The binder covers a surface where two helices of the target and their neighboring loops present leucine, isoleucine and valine side chains, exposed backbone and a rim of charged residues. The target is a response regulatory domain-containing protein from Spirochaetales, and the sequence may represent just one domain.

Target: MKTIRNVLILVDEADTIKEVGRQLASYMAPVHVAIVDAADFAATDLLPADAYFLGCQEPHPARFCEVERVLKGINLAGRPCGLFTLSSKSAIEYLRSISQDAELAVFSEPLFFESLKPVDRAPKVKAWVHAVLGRS

Starting binder, a 94-residue minibinder: SKKELALQLIMFEFLDSENFTKEEKKEIRKEAKKDFEKLLEKFENVDPDDEDEVEKALDELIKVYKKYRPDYEPFSPELLRKKFQEFLKVLFKR

Every structure and every effect on binding described here is computed, not measured.

The binder's first helix lays Leu5 against target Leu46, Leu47, Leu76 and Arg79, and Leu9 against target Ala43 and Thr44. From its fourth helix, Phe87 and Val90 also reach target Thr44. Each mutant is made from and compared with the baseline, the best design so far. Substituted residues always belong to the binder, and the partners they contact belong to the target.

The thing to know about p.Gln8Leu/p.Lys22Pro is that it is predicted to weaken the interaction greatly. In the baseline, Gln8 rests on target Ile74 and Asn75 and hydrogen-bonds to the Asn75 backbone, while Lys22 bonds to the backbone of Asp101. Neither new side chain can make such a bond, and proline may disturb the second helix. The mutant cannot be placed reliably, so these explanations are inferences.

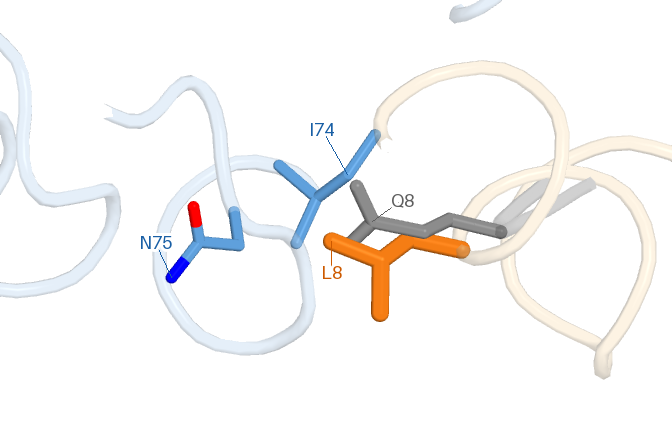
The p.Gln8Leu site beside Ile74 and Asn75, with the old side chain gray, the new one orange and target residues blue. In every panel, a dashed line is a polar contact in that particular model; only those that persist from model to model count as bonds in the text.

With p.Ser1Gly/p.Arg29Lys, the binder is a predicted hit comparable to the baseline. Position 1 bonds to target Arg79 through its backbone, which glycine can still do. Lys29 drops the bond that arginine made to the target's Gly73 backbone, and binder Lys2 leaves target Pro48. These peripheral contacts appear dispensable.

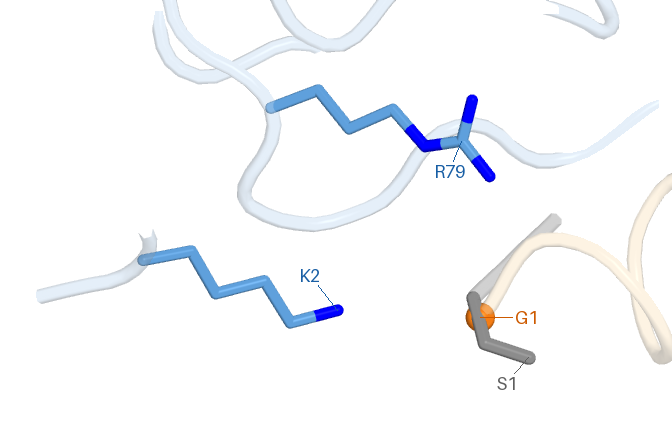
The p.Ser1Gly site with target Lys2 and Arg79.

The computed outcome of p.Leu5Arg/p.Leu9Tyr is a large loss of binding. No dependable pose emerges, but the old contacts suggest why. Arginine brings charge into a cluster of target leucines, next to the like-charged Arg79, and tyrosine needs more room than leucine against Ala43 and Thr44.

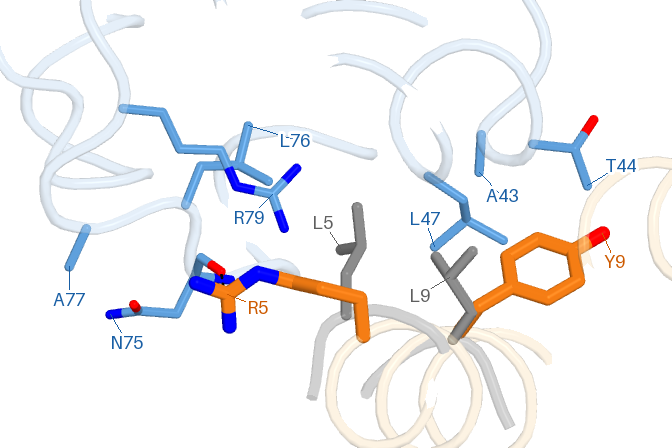
The p.Leu5Arg/p.Leu9Tyr sites with target Ala43, Thr44, Leu47, Leu76 and Arg79.

Predicted binding after p.Gln8Leu/p.Glu13Leu/p.Tyr65Phe is far weaker, and the binder's placement is uncertain. Leucines cannot supply the hydrogen bond from Gln8 or the salt bridge from Glu13 to target Arg69. Tyr65 has no stable target contact to lose, so the two interface substitutions are the likelier causes.

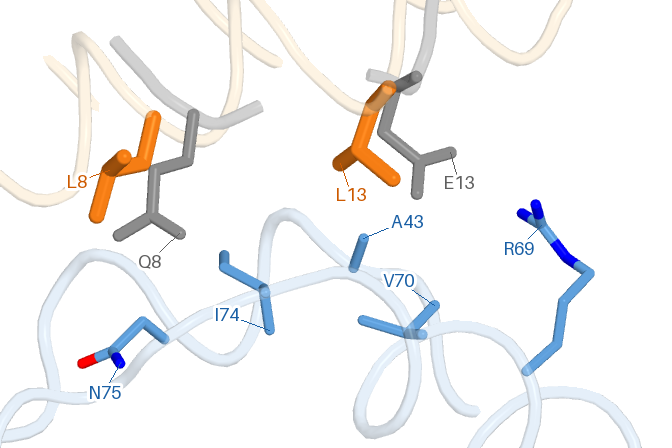
The p.Glu13Leu and p.Gln8Leu sites with target Ala43, Arg69, Ile74 and Asn75.

The p.Gln8Leu/p.Lys22Arg variant is expected to lose much of its affinity. It too lacks a trustworthy pose, although arginine preserves the charge and hydrogen-bonding ability of Lys22. Suspicion therefore falls on the recurring Leu8, which cannot satisfy the target's Asn75 backbone.

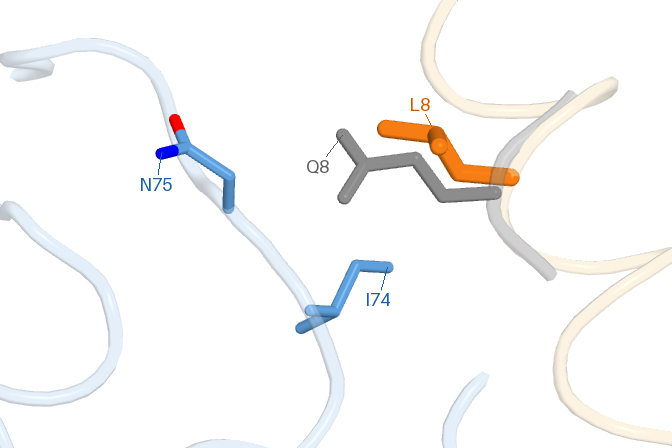
The p.Gln8Leu site with target Ile74 and Asn75.

What matters about p.Lys2Tyr/p.Gln8Val is that it sharply weakens the modelled interaction. Tyrosine removes the charge with which Lys2 pairs with target Asp50, and valine is short, nonpolar and less suited to a helix than glutamine. With no credible complex to inspect, their effects cannot be separated.

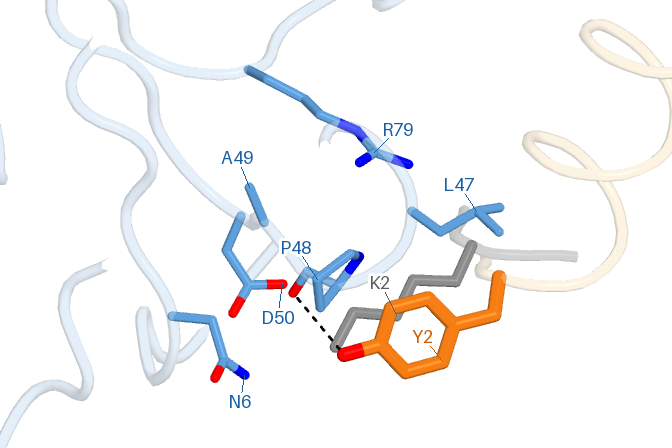
The p.Lys2Tyr site with target Leu47, Pro48, Asp50 and Arg79.

A binder with p.Lys26Arg/p.Phe87Ile is predicted to match the baseline. Position 26 gives up only a marginal contact with target Glu103. Ile87 keeps phenylalanine's contact with Thr44 and adds Leu47, suggesting that an aliphatic side chain can serve here. Elsewhere, binder Phe12 settles onto target Arg69, Val70 and Gly73 as binder Glu13 loses its salt bridge. The starting design remains the baseline.

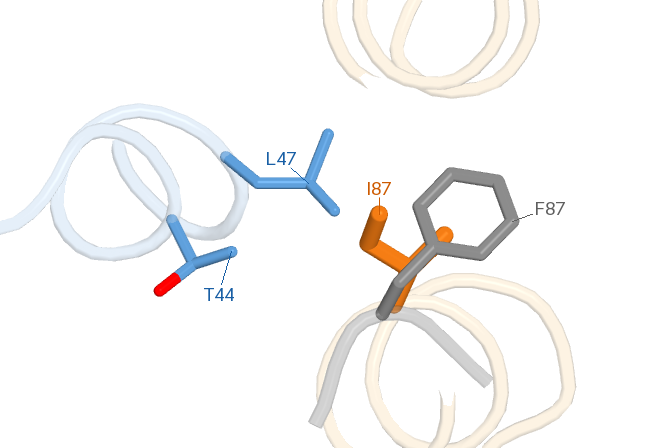
The p.Phe87Ile site with target Thr44 and Leu47, the old binder superimposed on the new pose.

The predicted outcome of p.Lys2Thr/p.Glu18Gln/p.Arg69Lys is a gain in binding. Thr2 surrenders lysine's contacts with target Pro48 and Asp50 and only grazes Leu47 and Arg79, while binder positions 18 and 69 make no lasting contact before or after. However, binder Leu9 now reaches target Ile74, Phe12 lies on target Arg69 and Val70, and Glu13 is no longer near the like-charged target Glu66. A better seating of the first helix may be responsible, though no single substitution can be credited. All three enter the baseline.

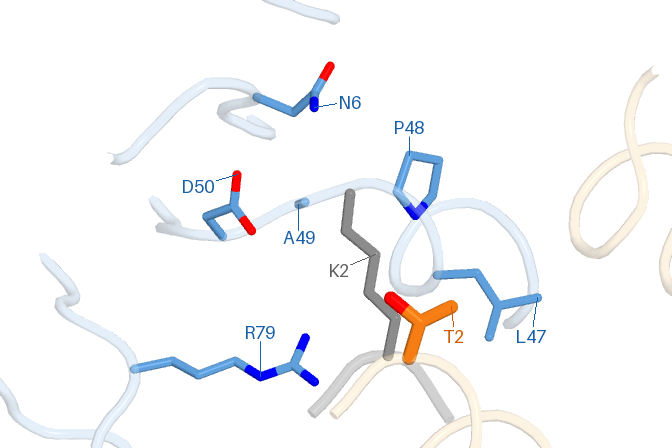
The p.Lys2Thr site with target Leu47, Pro48, Asp50 and Arg79.

After p.Leu9Phe/p.Glu86Gln, computed binding is weaker. In this baseline, Leu9 spans target Ala43, Leu47 and Ile74, whereas phenylalanine touches Ala43 and Thr44. Gln86 moves closer against Thr44, but binder Phe87 loses hold of it. The rigid ring probably fits the space between the target's helices less well than leucine does.

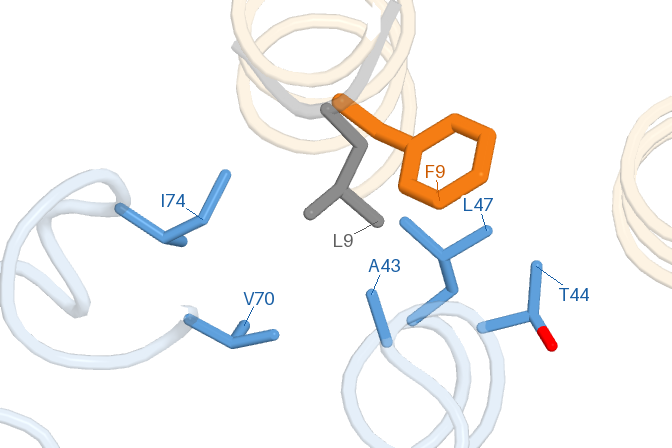
The p.Leu9Phe site with target Ala43, Thr44, Leu47 and Ile74.

The p.Glu55Lys/p.Val90Ser variant should, by prediction, lose a great deal of affinity. Position 55 stays out of the interface. Val90 covers target Thr44, Leu47 and Pro48, but the small, polar serine merely brushes Thr44. Binder Leu9 also loses target Ile74, and Phe12 loses target Arg69 and Val70, suggesting that hydrophobic support from the fourth helix helps seat the first.

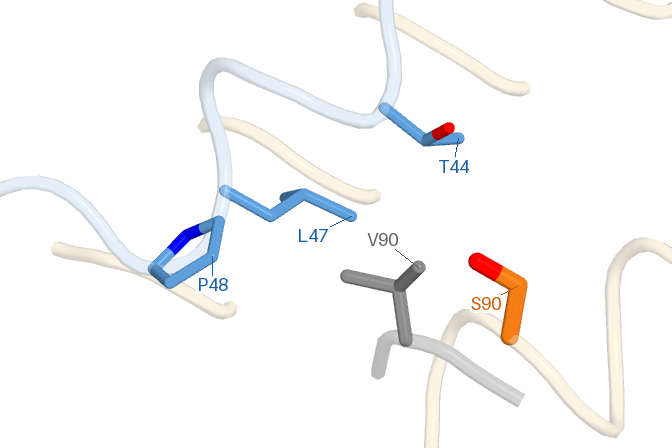
The p.Val90Ser site with target Thr44, Leu47 and Pro48.

The point about p.Leu7Val/p.Ser76Asn is that it strengthens the predicted interaction. Position 7, in the first helix, and position 76, in a loop, have no persistent target contact in either form, so the contacts do not explain the gain. Both substitutions are carried forward.

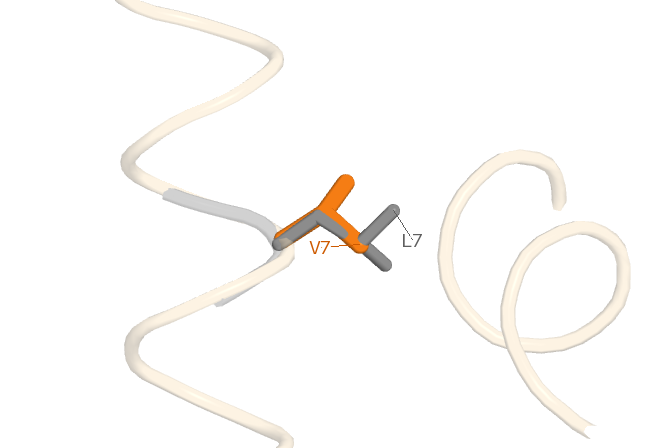
The p.Leu7Val site, with no target residue near enough to be drawn.

With p.Ala6Glu/p.Arg94Asn, the binder is a far weaker computed hit, with no reliable pose. The terminal Arg94 has no regular partner, but Ala6 sits just within reach of target Leu47. Glutamate plausibly forces bulk and charge into a tight, nonpolar space.

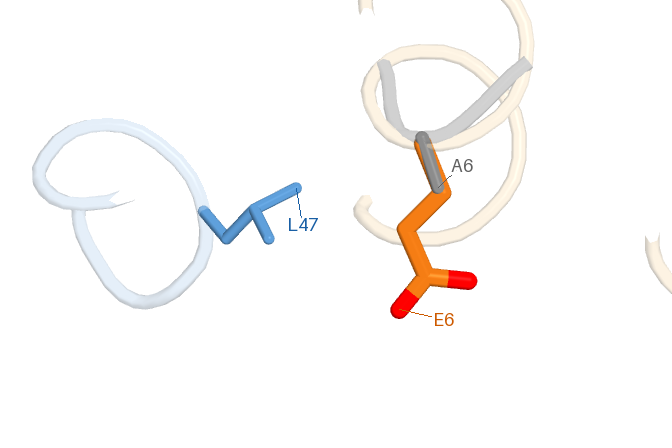
The p.Ala6Glu site with target Leu47.

The modelled outcome of p.Ile10Leu/p.Lys93Gly is a gain in binding. Neither position holds a target contact before or after. Leucine generally favors a helix more than isoleucine does, but the contacts themselves offer no explanation. The pair joins the baseline.

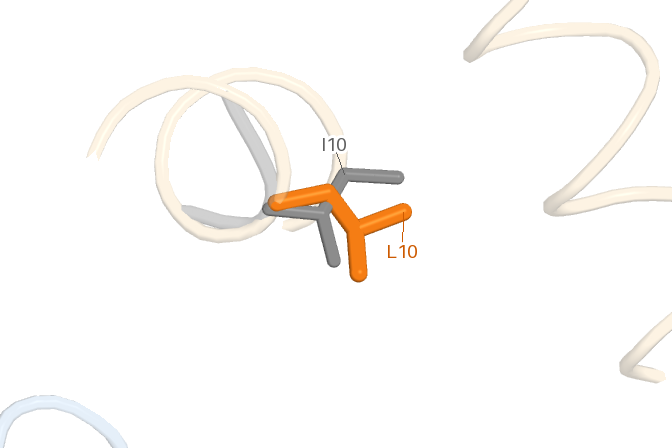
The p.Ile10Leu site, with no target residue within drawing range.

Binding after p.Ser1Arg/p.Phe12Tyr/p.Glu86Arg is predicted to be weaker, despite new polar contacts. Arg86 bonds to target Thr44 and forms a salt bridge with Asp45. Tyr12 stays on Val70, Gly73 and Ile74 but trades packing against target Arg69 for a hydrogen bond. Arg1 presses against target Arg79, which serine only skimmed. That repulsion or the altered packing at position 12 may outweigh the added bonds.

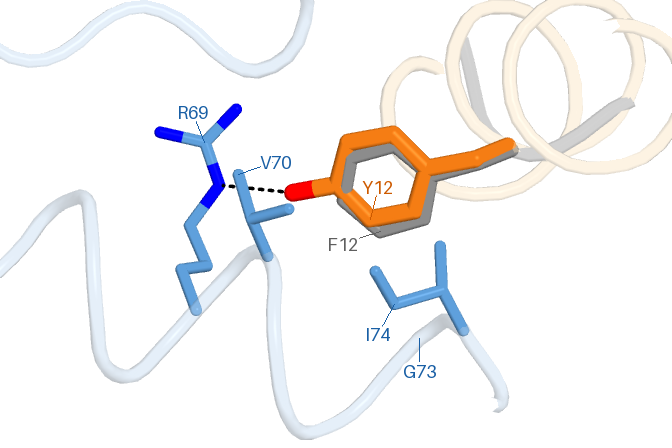
The p.Phe12Tyr site with target Arg69, Val70, Gly73 and Ile74.

The p.Gln8Ser/p.Phe12Met variant is expected to give up considerable affinity. Ser8 touches target Ile74 but loses Asn75, apparently too short to reach its backbone. Met12 retains Val70 and Gly73 while releasing target Arg69 and Ile74. Glycine leaves an open patch on the target's helix, which a flat ring probably covers better than a flexible chain.

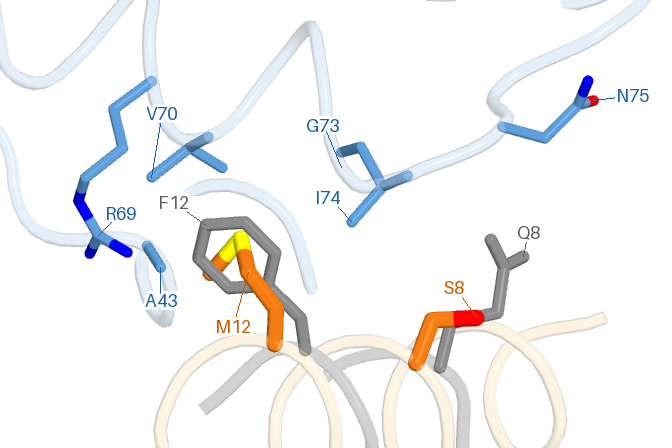
The p.Phe12Met and p.Gln8Ser sites with target Arg69, Val70, Gly73, Ile74 and Asn75.

The thing to note about p.Thr2Ala/p.Gln8Leu/p.Leu91Met is that it greatly weakens the computed interaction. Ala2 keeps threonine's glancing contacts, and Met91 rests on target Leu47 as leucine did. Leu8 still lies against Asn75, but the backbone hydrogen bond is gone. With the other sites so little changed, that bond is the most likely source of the loss.

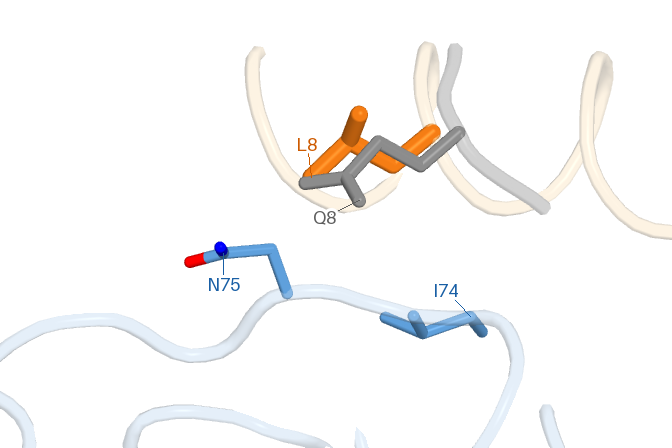
The p.Gln8Leu site next to target Ile74 and Asn75.

A binder carrying p.Phe12Tyr/p.Leu91Ile is a much weaker predicted hit. Tyr12 again stops packing against target Arg69, this time without a hydrogen bond in return. Ile91, which branches closer to the backbone than leucine, loses target Leu47. Both substitutions look conservative, yet each removes packing, and either could contribute.

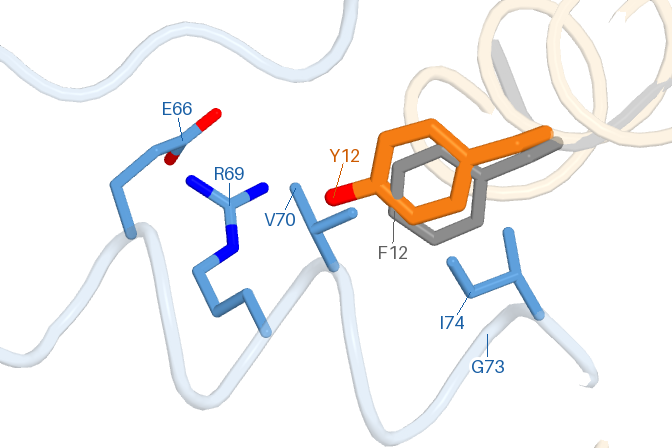
The p.Phe12Tyr site with target Glu66, Arg69, Val70, Gly73 and Ile74.

The predicted outcome of p.Phe12Leu/p.Asp16Asn is a steep loss of binding. Like methionine, Leu12 reaches only Val70 and Gly73. Asp16 lies against target Arg69 and forms a salt bridge with it, whereas neutral asparagine hardly makes contact. The binder thus seems to lose both its nonpolar and its electrostatic hold on that arginine.

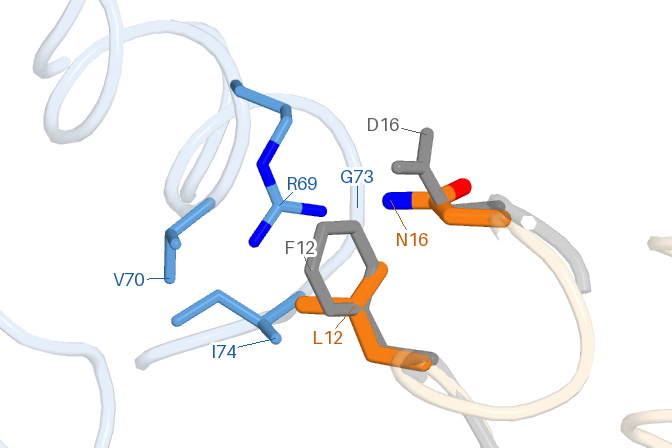
The p.Phe12Leu/p.Asp16Asn sites with target Arg69, Val70, Gly73 and Ile74.

Modelled binding after p.Phe12Tyr/p.Asp16Thr/p.Phe87Ser is far weaker, and no convincing pose is found. Threonine cannot form the salt bridge to target Arg69, tyrosine has already been seen to pack less fully, and serine removes the ring covering Thr44 and Leu47. Both sides of the interface probably suffer.

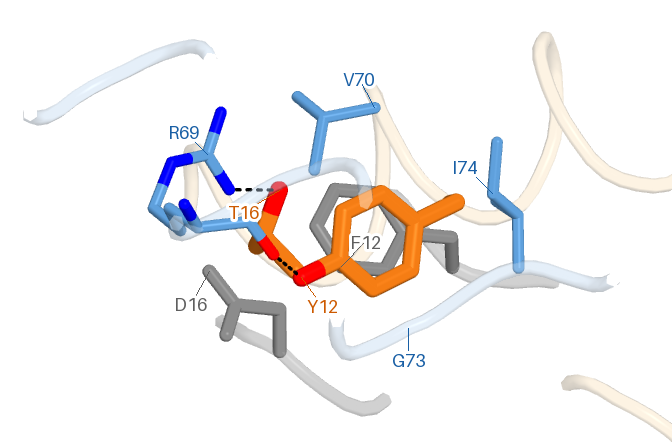
The p.Phe12Tyr/p.Asp16Thr sites with target Arg69, Val70, Gly73 and Ile74.

The best design overall carries p.Lys2Thr/p.Leu7Val/p.Ile10Leu/p.Glu18Gln/p.Arg69Lys/p.Ser76Asn/p.Lys93Gly. It is predicted to bind far better than the start, with a confidently modelled interface. None of these substitutions supplies a major contact, so they presumably act through the binder's shape or seating.

Final binder: STKELAVQLLMFEFLDSQNFTKEEKKEIRKEAKKDFEKLLEKFENVDPDDEDEVEKALDELIKVYKKYKPDYEPFNPELLRKKFQEFLKVLFGR

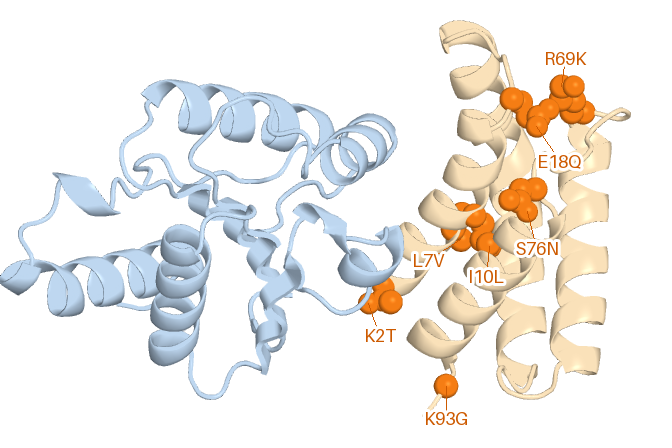
The final complex, with the target pale blue, the binder pale orange and side chains that differ from the start as orange spheres.

The predictions favor a hydrophobic center around target Leu47, covered by binder Leu5 and Leu9 from the first helix and by Phe87, Val90 and Leu91 from the fourth. Isoleucine appears acceptable at position 87, and position 6 seems best kept small. Beside this center, they favor glutamine at position 8 to bond to the target's Asn75 backbone, phenylalanine at 12 to lie across target Arg69, Val70, Gly73 and Ile74, and aspartate at 16 to pair with that arginine.

Because substitutions were always tested together, the cautions are inferences. The predictions argue against charged or small polar side chains in the center, aromatic rings at position 9, replacements for Gln8 or Phe12, a neutral position 16, and positive charge beside target Arg79. Polar contacts at the rim appear more expendable, and adding them does not necessarily improve predicted binding.